Mutating a nanobody against a Bacillaceae transpeptidase domain protein

The target is a penicillin-binding transpeptidase domain-containing protein from Bacillaceae.

Target sequence: QSLPYAVAGKSGTAETGKTFHNEELINKWFAGYFPADAPRYALVVVELDCPGSLTVTNDVFYDLVQKIYEFDNRDRN

Starting nanobody, numbered sequentially along its chain: EVQLVESGGGLVQTGGSLRLSCTASGSISSINNMGWYRQVPGTQYELVAGIYIFDRTKYEDSVKGRFTISRDNAKNTLYLQMNSLKPEDTGMYYCAGRDFRTGSNSWGQGTQVTVSS

The two are predicted to dock like this:
């Protein structure tokens, strides 16, 4: 599903040096602002010491953008 | 800190179904990332299905349409409904979760699933 606000954002991943059941634990973040051309919101999502296969940092960021848009437009249908 | 216990594994014929359960020692409402992993001994763990915040789900491509992950917060239980099972689904299945309140990761002891041809 496309995003209703255009996002200007960046992500990053840092290894922690720790493992959990042979899976490396990572710190993952996504930070951005939206709408990109006329910013109204800044949002950061961080997952610390998380198994990489369980991280959903970017998806959560995008889900929150969608939810914020829906809240902003709840009475315009 | 949260303990996870899997059940529901067993031997089943190709095309059959199994329902795996993962019961937590505490409330799963604070565990925002949960999933099922599987492993054939000597191989890497593979995330089969995950359930996340806002009930977002993700599935490995080979199980899409056949497996369904769900959770029941009132029963502190995560489920994996496994339909149309194939021999390549054979493996040890583990429940894993991350408690956002404490930052801790939990991993169950596993339940064996064997799919005969």
């Amino acid at each position: 599903q496309s995003l209703p606000y255009a996002v200007a954002g960046k992500s990053g991943t840092a290894e922690t040096g720790k493992t959990f059941h042979n899976e490396e634990l990572i710190n993952k973040w996504f930070a951005g602002y939206f709408p990109a051309d006329a910013p109204r919101y800044a949002l950061v999502v961080v997952e610390l010491d998380c198994p990489g296969s369980l991280t959903v940092t970017n998806d959560v960021f995008y889900d929150l953008v969608q939810k914020i848009y829906e809240f902003d437009n709840r009475d315009r249908n | 800190e949260v303990q996870l216990v899997e059940s529901g594994g067993g031997l089943v014929q190709t095309g059959g179904s199994l329902r795996l359960s993962c019961t937590a020692s505490g409330s799963i409402s604070s565990i925002n990332n949960m999933g099922w992993y599987r492993q054939v001994p000597g191989t890497q763990y593979e995330l089969v299905a995950g359930i996340y915040i806002f009930d977002r789900t993700k599935y490995e491509d080979s199980v899409k349409g056949r497996f369904t992950i769900s959770r029941d917060n009132a029963k502190n239980t995560l489920y994996l409904q496994m339909n149309s099972l194939k021999p390549e689904d054979t493996g040890m299945y583990y429940c894993a979760g991350r408690d956002f309140r404490t930052g801790s990761n939990s991993w169950g002891q596993g339940t064996q699933v064997t799919v005969s041809s």

Every structure and binding outcome here comes from a model, and none is measured.

Design 1 mutates the binder from N to D at position 33, Y to W at position 52 and F to Y at position 54. N33 hydrogen-bonds to target E47 and the L54 backbone, Y52 contacts target L54 and V56, and F54 lies against target D63, L64 and K67. How is predicted binding affected?

Prediction: Negatively, so the starting nanobody remains the working design. No reliable complex emerges. D33 may repel target E47, though the three mutations cannot be separated.

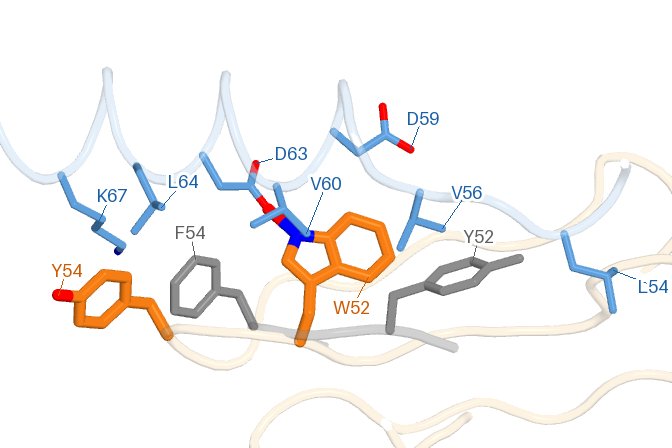
Y to W at position 52 and F to Y at position 54 near target V56 and D63, with old side chains gray, new ones orange and target residues blue. Dashes in these pictures mark polar contacts in a single prediction; the description keeps to bonds found in a majority of the models.

Design 2 makes I to V at position 53, R to M at position 98 and N to D at position 105. I53 touches target V60, R98 grips the target's L48 and D49 backbone, and N105 hydrogen-bonds to that D49 backbone. How would you characterise the effect on modelled binding?

Prediction: Unfavourable, with no dependable placement. Methionine's side chain cannot replace arginine's hydrogen bonds, which may contribute.

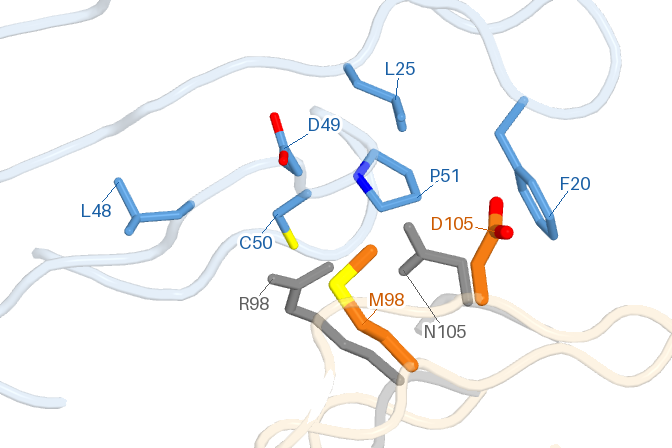
R to M at position 98 and N to D at position 105, overlaid on the earlier pose near target L48 and D49.

Design 3 makes G to E at position 35, Y to I at position 52 and R to K at position 56. G35 grazes target L54, Y52 meets target L54 and V56, and R56 forms a salt bridge with target D63. Does this damage predicted binding?

Prediction: It does, and the arrangement is uncertain. Glutamate may crowd the space glycine leaves free.

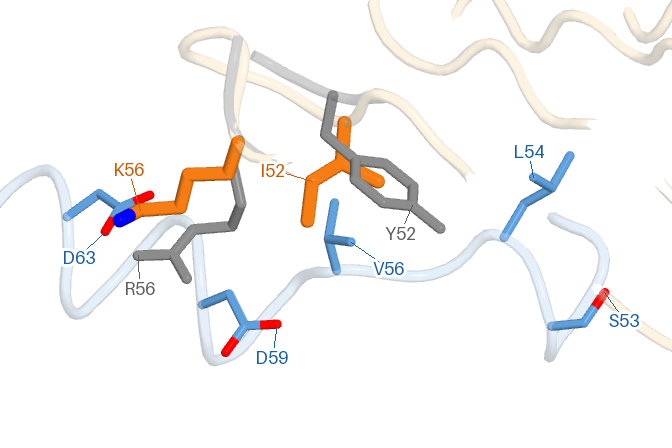
R to K at position 56 and Y to I at position 52, overlaid on the earlier pose near target V56 and D63.

Design 4 makes F to R at position 54, replacing the ring against target D63, L64 and K67. True or false: would this boost predicted affinity?

Prediction: False; it stays about level, and the mutation is dropped. R54 forms a salt bridge with target D63, but binder R56 loses its own, and the target's positive K67 lies close. These effects plausibly cancel.

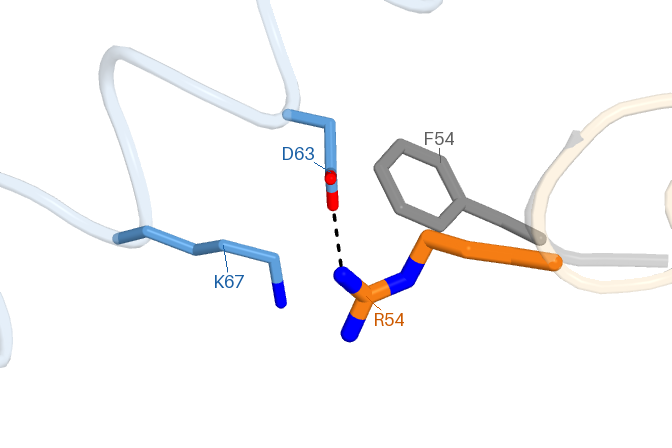
F to R at position 54 near target D63 and K67, with the old binder overlaid on the new pose.

Design 5 makes N to R at position 33, Y to W at position 52 and F to N at position 54. The original residues' target partners include E47, V56 and L64, respectively. Does modelled binding match, exceed or fall short of the working design's?

Prediction: It falls short, without a trustworthy structure. Arginine and tryptophan may be too bulky here.

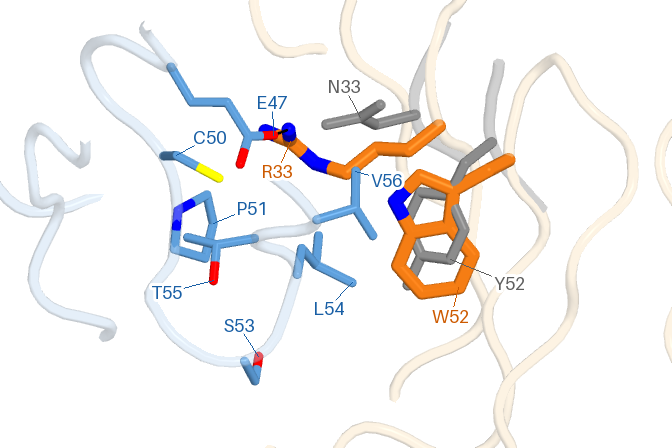
N to R at position 33 and Y to W at position 52 near target E47, L54 and V56.

Design 6 makes R to S at position 98, N to I at position 105 and S to V at position 106. R98 and N105 hydrogen-bond to the target's D49 backbone, while S106 brushes target F20. Is predicted binding diminished?

Prediction: Yes. The new contacts are unresolved, but serine is probably too short for that bond, and isoleucine's side chain cannot form it.

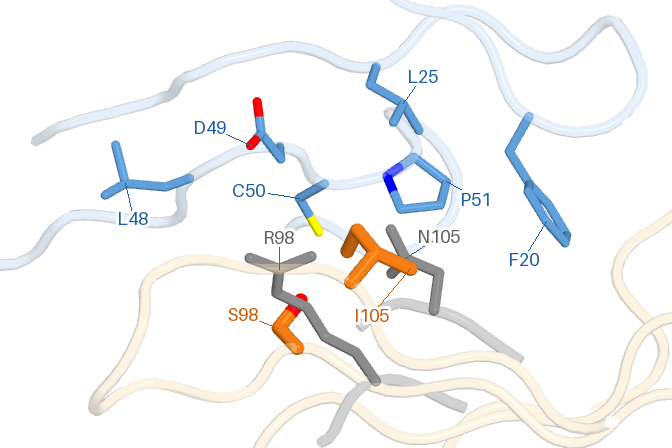
N to I at position 105 and R to S at position 98 near target F20 and D49.

Design 7 makes R to H at position 98. The arginine hydrogen-bonds to the target backbone at L48 and D49 and rests on C50. How is computed binding affected?

Prediction: Positively, by a large margin, and this becomes the working design. H98 keeps the L48 bond and C50 contact but loses the D49 bond. Binder L47 gains contact with target L54, and binder Y52 with target D59, while binder Y37 loses some packing. A compact ring may fit this strand with less loss of flexibility than arginine, though the contacts alone do not explain so large a gain.

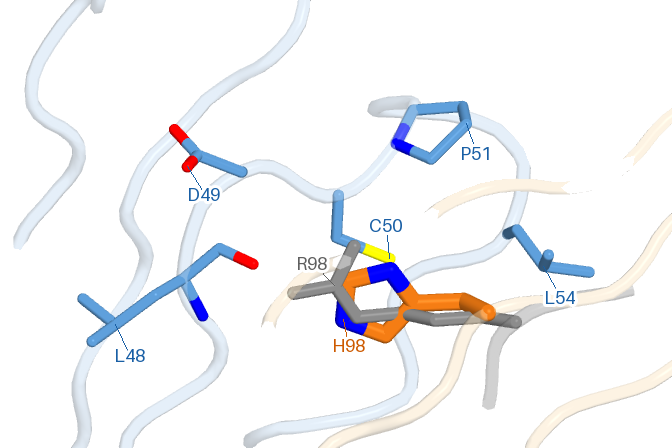
R to H at position 98 near target L48, D49 and C50.

Design 8 makes Y to F at position 52, F to P at position 100 and G to A at position 103. Y52 now contacts target V56, D59 and V60, F100 has no lasting partner, and G103 skims target L48 and D49. How would you characterise the effect on predicted binding?

Prediction: Favourable, and all three mutations carry forward. F52 settles against target L54 and V56, A103 meets target L48, and binder Y37 gains a hydrogen bond to target E23. Removing a hydroxyl and adding a methyl may suit these hydrophobic patches, and proline may stiffen the loop, but no single mutation can be credited.

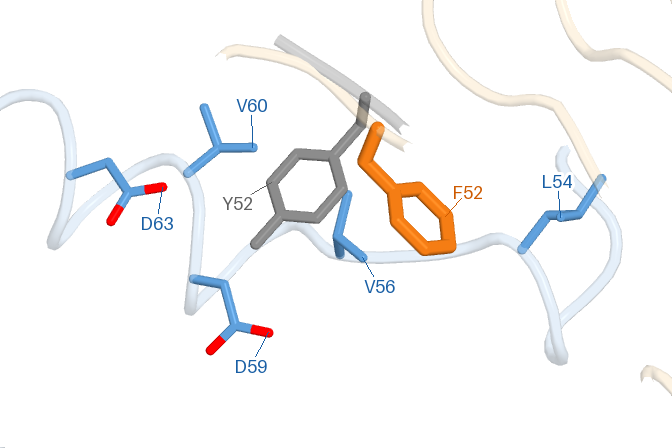
Y to F at position 52 near target L54, V56 and D59.

Design 9 makes D to N at position 99, which has no persistent target contact. Does this damage modelled binding?

Prediction: It doesn't; binding is about the same, and the working design stands. N99 also finds no partner. Binder Y37 loses its bond to target E23, suggesting that bond matters little.

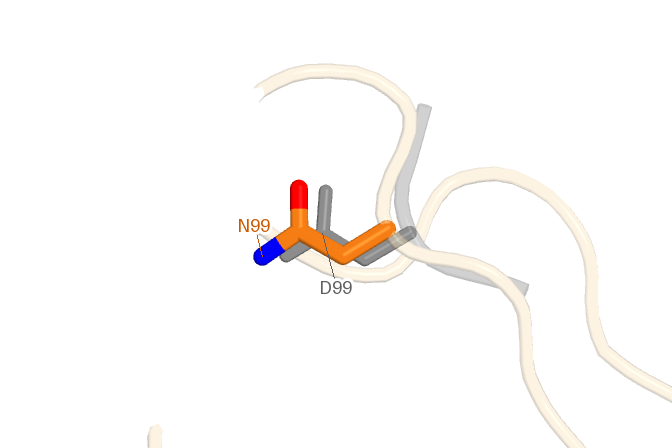
D to N at position 99, with no target residue close enough to draw.

Design 10 makes I to L at position 28, F to Y at position 52 and H to R at position 98. I28 has no regular partner, F52 covers target L54 and V56, and H98 engages target L48 and C50. True or false: would this boost predicted affinity?

Prediction: False; it drops sharply, leaving no credible complex. Reversing two previously adopted mutations is a likelier cause than the change at position 28.

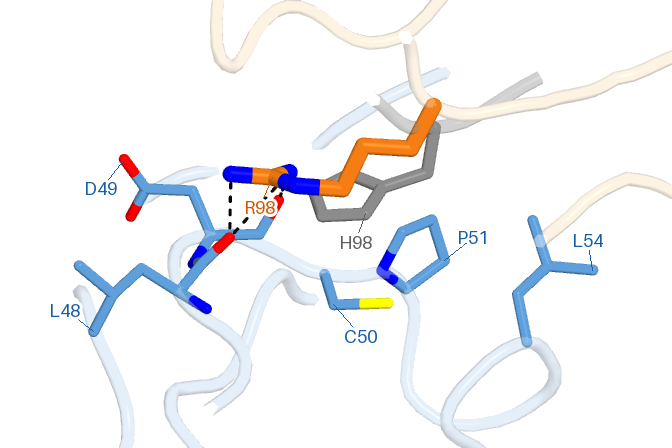
H to R at position 98 near target L48 and C50.

Design 11 makes F to Y at position 52, I to S at position 53 and N to H at position 105. F52 touches target L54 and V56, I53 target V60, and N105 target F20, D49 and P51. Does computed binding match, exceed or fall short of the working design's?

Prediction: It falls far short, and the geometry is unsettled. Serine may forfeit hydrophobic contact, while histidine may fit asparagine's site poorly.

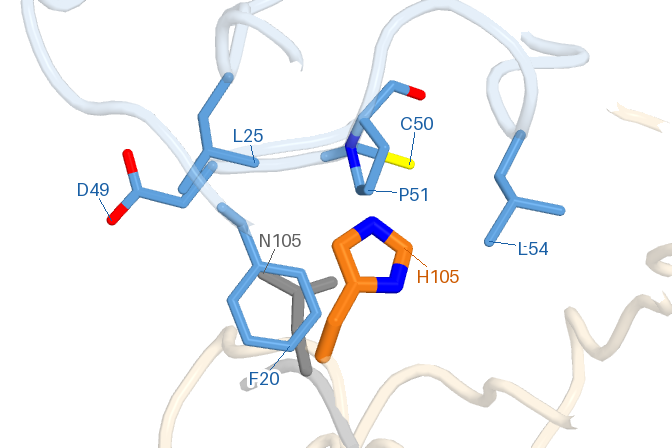
N to H at position 105, overlaid on the earlier pose near target F20 and P51.

Design 12 makes M to N at position 34, R to W at position 56 and N to F at position 105. M34 grazes target L54, R56 pairs with target D59 and D63, and N105 bonds to the target's D49 backbone. Is predicted binding diminished?

Prediction: Yes, greatly. No placement is convincing, perhaps because the aromatic replacements cannot reproduce those polar interactions.

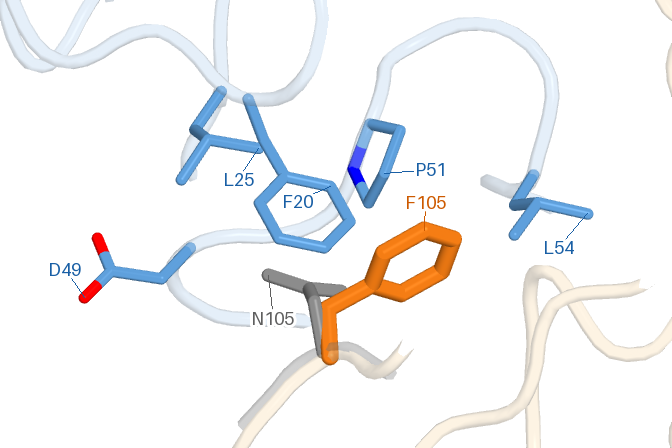
N to F at position 105, overlaid on the earlier pose near target F20 and D49.

Design 13 makes N to Y at position 105. The asparagine sits against target F20 and P51 and hydrogen-bonds to the D49 backbone. How is modelled binding affected?

Prediction: Very negatively. Y105 touches target F20, C50, P51 and L54 but lacks the hydrogen bond. Binder H98 loses contact with target C50, and binder A103 with target L48. The large ring appears to displace its neighbours, costing more than its added packing provides.

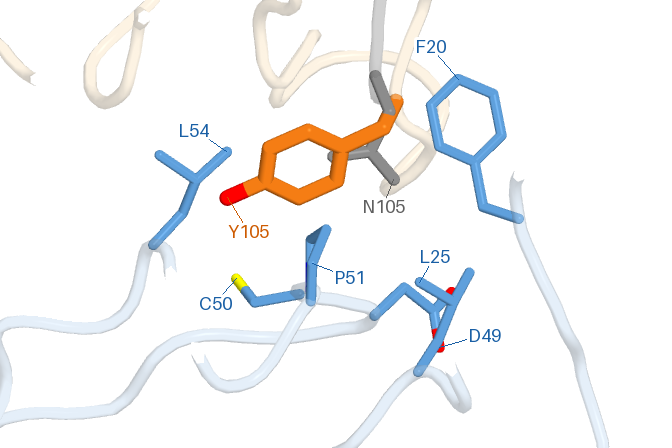
N to Y at position 105 near target F20, D49 and P51.

Design 14 makes F to T at position 52, K to R at position 58 and A to F at position 103. F52 covers target L54 and V56, K58 forms a salt bridge with target D59, and A103 meets target L48. How would you characterise the effect on predicted binding?

Prediction: Strongly unfavourable. T52 keeps only V56, R58 trades the salt bridge for backbone bonds to target S53, L54 and T55, and F103 still touches L48. Losing the ring at position 52 is one plausible cause.

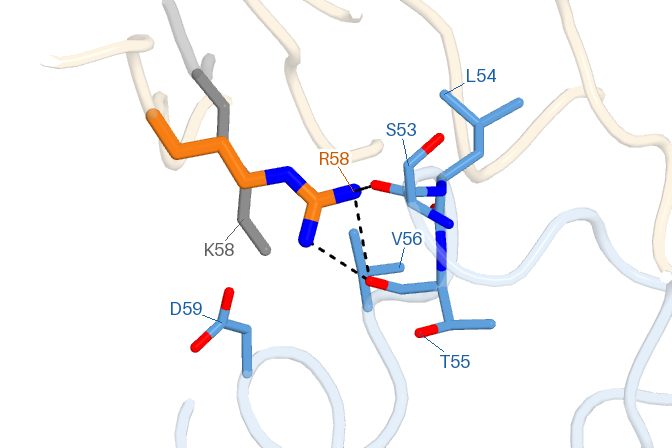
K to R at position 58 near target S53, T55 and D59.

Design 15 makes I to L at position 31, K to I at position 58 and D to N at position 99. Only K58 consistently contacts the target, lying against V56 and pairing with D59. Does this damage computed binding?

Prediction: It doesn't; binding improves, and all three mutations enter the working design. I58 merely brushes target S53, L31 and N99 have no stable partners, and binder Y37 loses its bond to target E23. The lysine's salt bridge seems dispensable, but the contacts do not explain the gain.

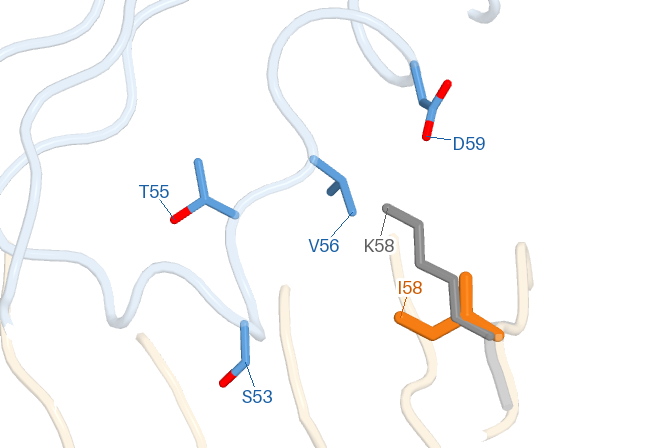
K to I at position 58 near target S53, V56 and D59.

Design 16 makes G to K at position 35, I to V at position 53 and F to L at position 54. G35 skims target L54, while I53 and F54 line the target helix from V60 to K67. True or false: would this boost predicted affinity?

Prediction: False; it falls steeply, with no reliable structure. Lysine may crowd the interface, and the smaller side chains may cover the helix less well.

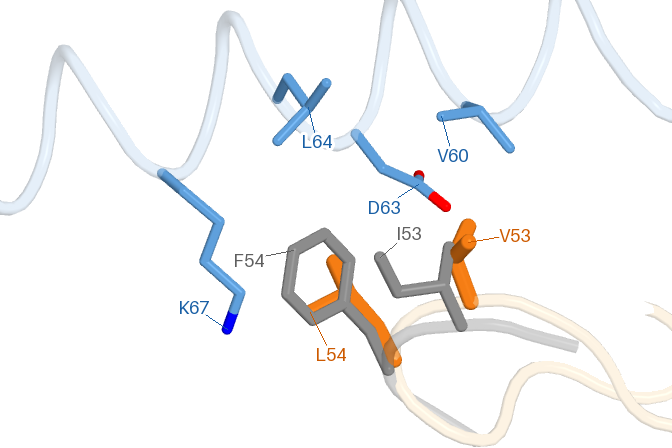
F to L at position 54 and I to V at position 53, overlaid on the earlier pose near target V60 and L64.

Design 17 makes N to Q at position 33, R to Y at position 56 and A to V at position 103. N33 bonds to target E47 and L54, R56 pairs with target D59 and D63, and A103 touches target L48. Does modelled binding match, exceed or fall short of the working design's?

Prediction: It falls far short. The contacts are uncertain, but removing the positive charge beside two aspartates probably contributes.

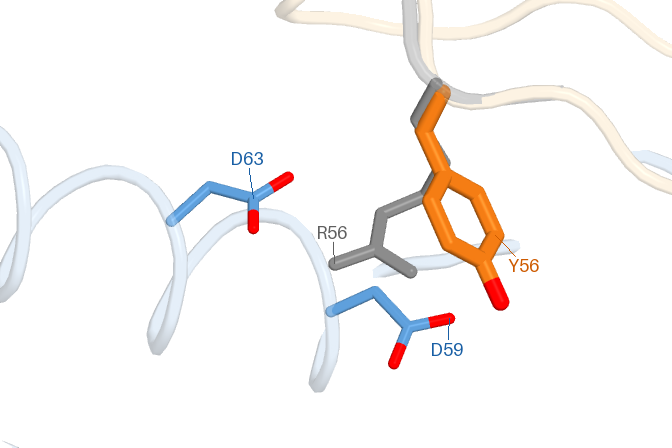
R to Y at position 56, overlaid on the earlier pose near target D59 and D63.

Design 18 makes N to F at position 33, F to P at position 52 and R to P at position 56. The old residues' target partners include E47, V56 and D59, respectively. Is predicted binding diminished?

Prediction: Yes, severely, and no clear complex forms. Besides removing interacting side chains, the prolines may distort the binder's backbone.

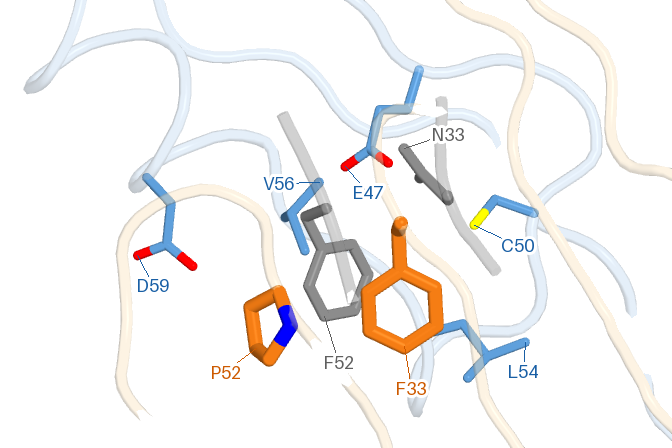
N to F at position 33 and F to P at position 52 near target E47 and V56.

Design 19 makes F to L at position 52, where the ring rests on target L54 and V56. How is computed binding affected?

Prediction: Very negatively, with no dependable placement. Leucine is also hydrophobic, so this site probably needs the ring's size and flat shape.

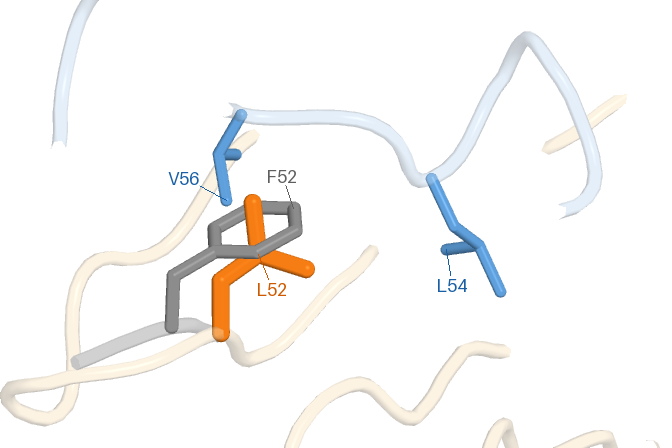
F to L at position 52 near target L54 and V56.

The best overall is design 15, predicted to bind far better than the start, with moderate confidence in its interface. Its new residues are L31, F52, I58, H98, N99, P100 and A103.

Final sequence: EVQLVESGGGLVQTGGSLRLSCTASGSISSLNNMGWYRQVPGTQYELVAGIFIFDRTIYEDSVKGRFTISRDNAKNTLYLQMNSLKPEDTGMYYCAGHNPRTASNSWGQGTQVTVSS

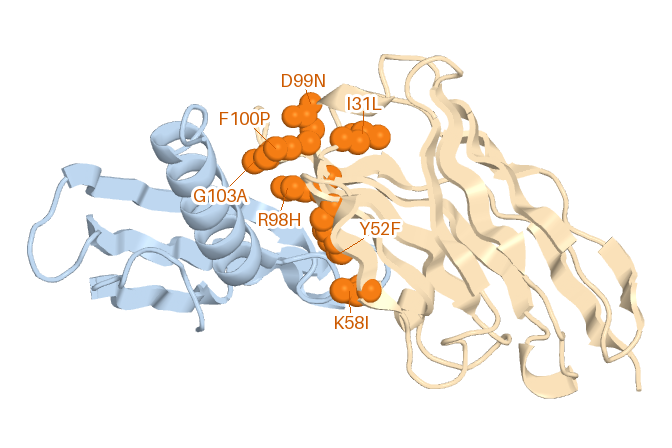
The final complex, with the target pale blue, the binder pale orange and mutated side chains as orange spheres.

Along the target's L48 to P51 strand, the predictions favour compact binder residues that hydrogen-bond to backbone: histidine at position 98 and asparagine at 105. Against target L54 and V56, they favour an aromatic ring at 52, with phenylalanine far ahead of leucine. Single mutations support these three choices.

Less directly, they favour binder N33 beside target E47, a small A103 on target L48, hydrophobic I53 and F54 along the helix, and positive R56 facing target D59 and D63. Position 54 also tolerates arginine, and 58 need not be charged. Binder framework residues Y37, Y45, L47 and W107 complete the interface but are untested. The predictions argue against bulky rings at 105 and losing the ring at 52 and, more tentatively, against long charged residues at 35 or removing the charge at 56.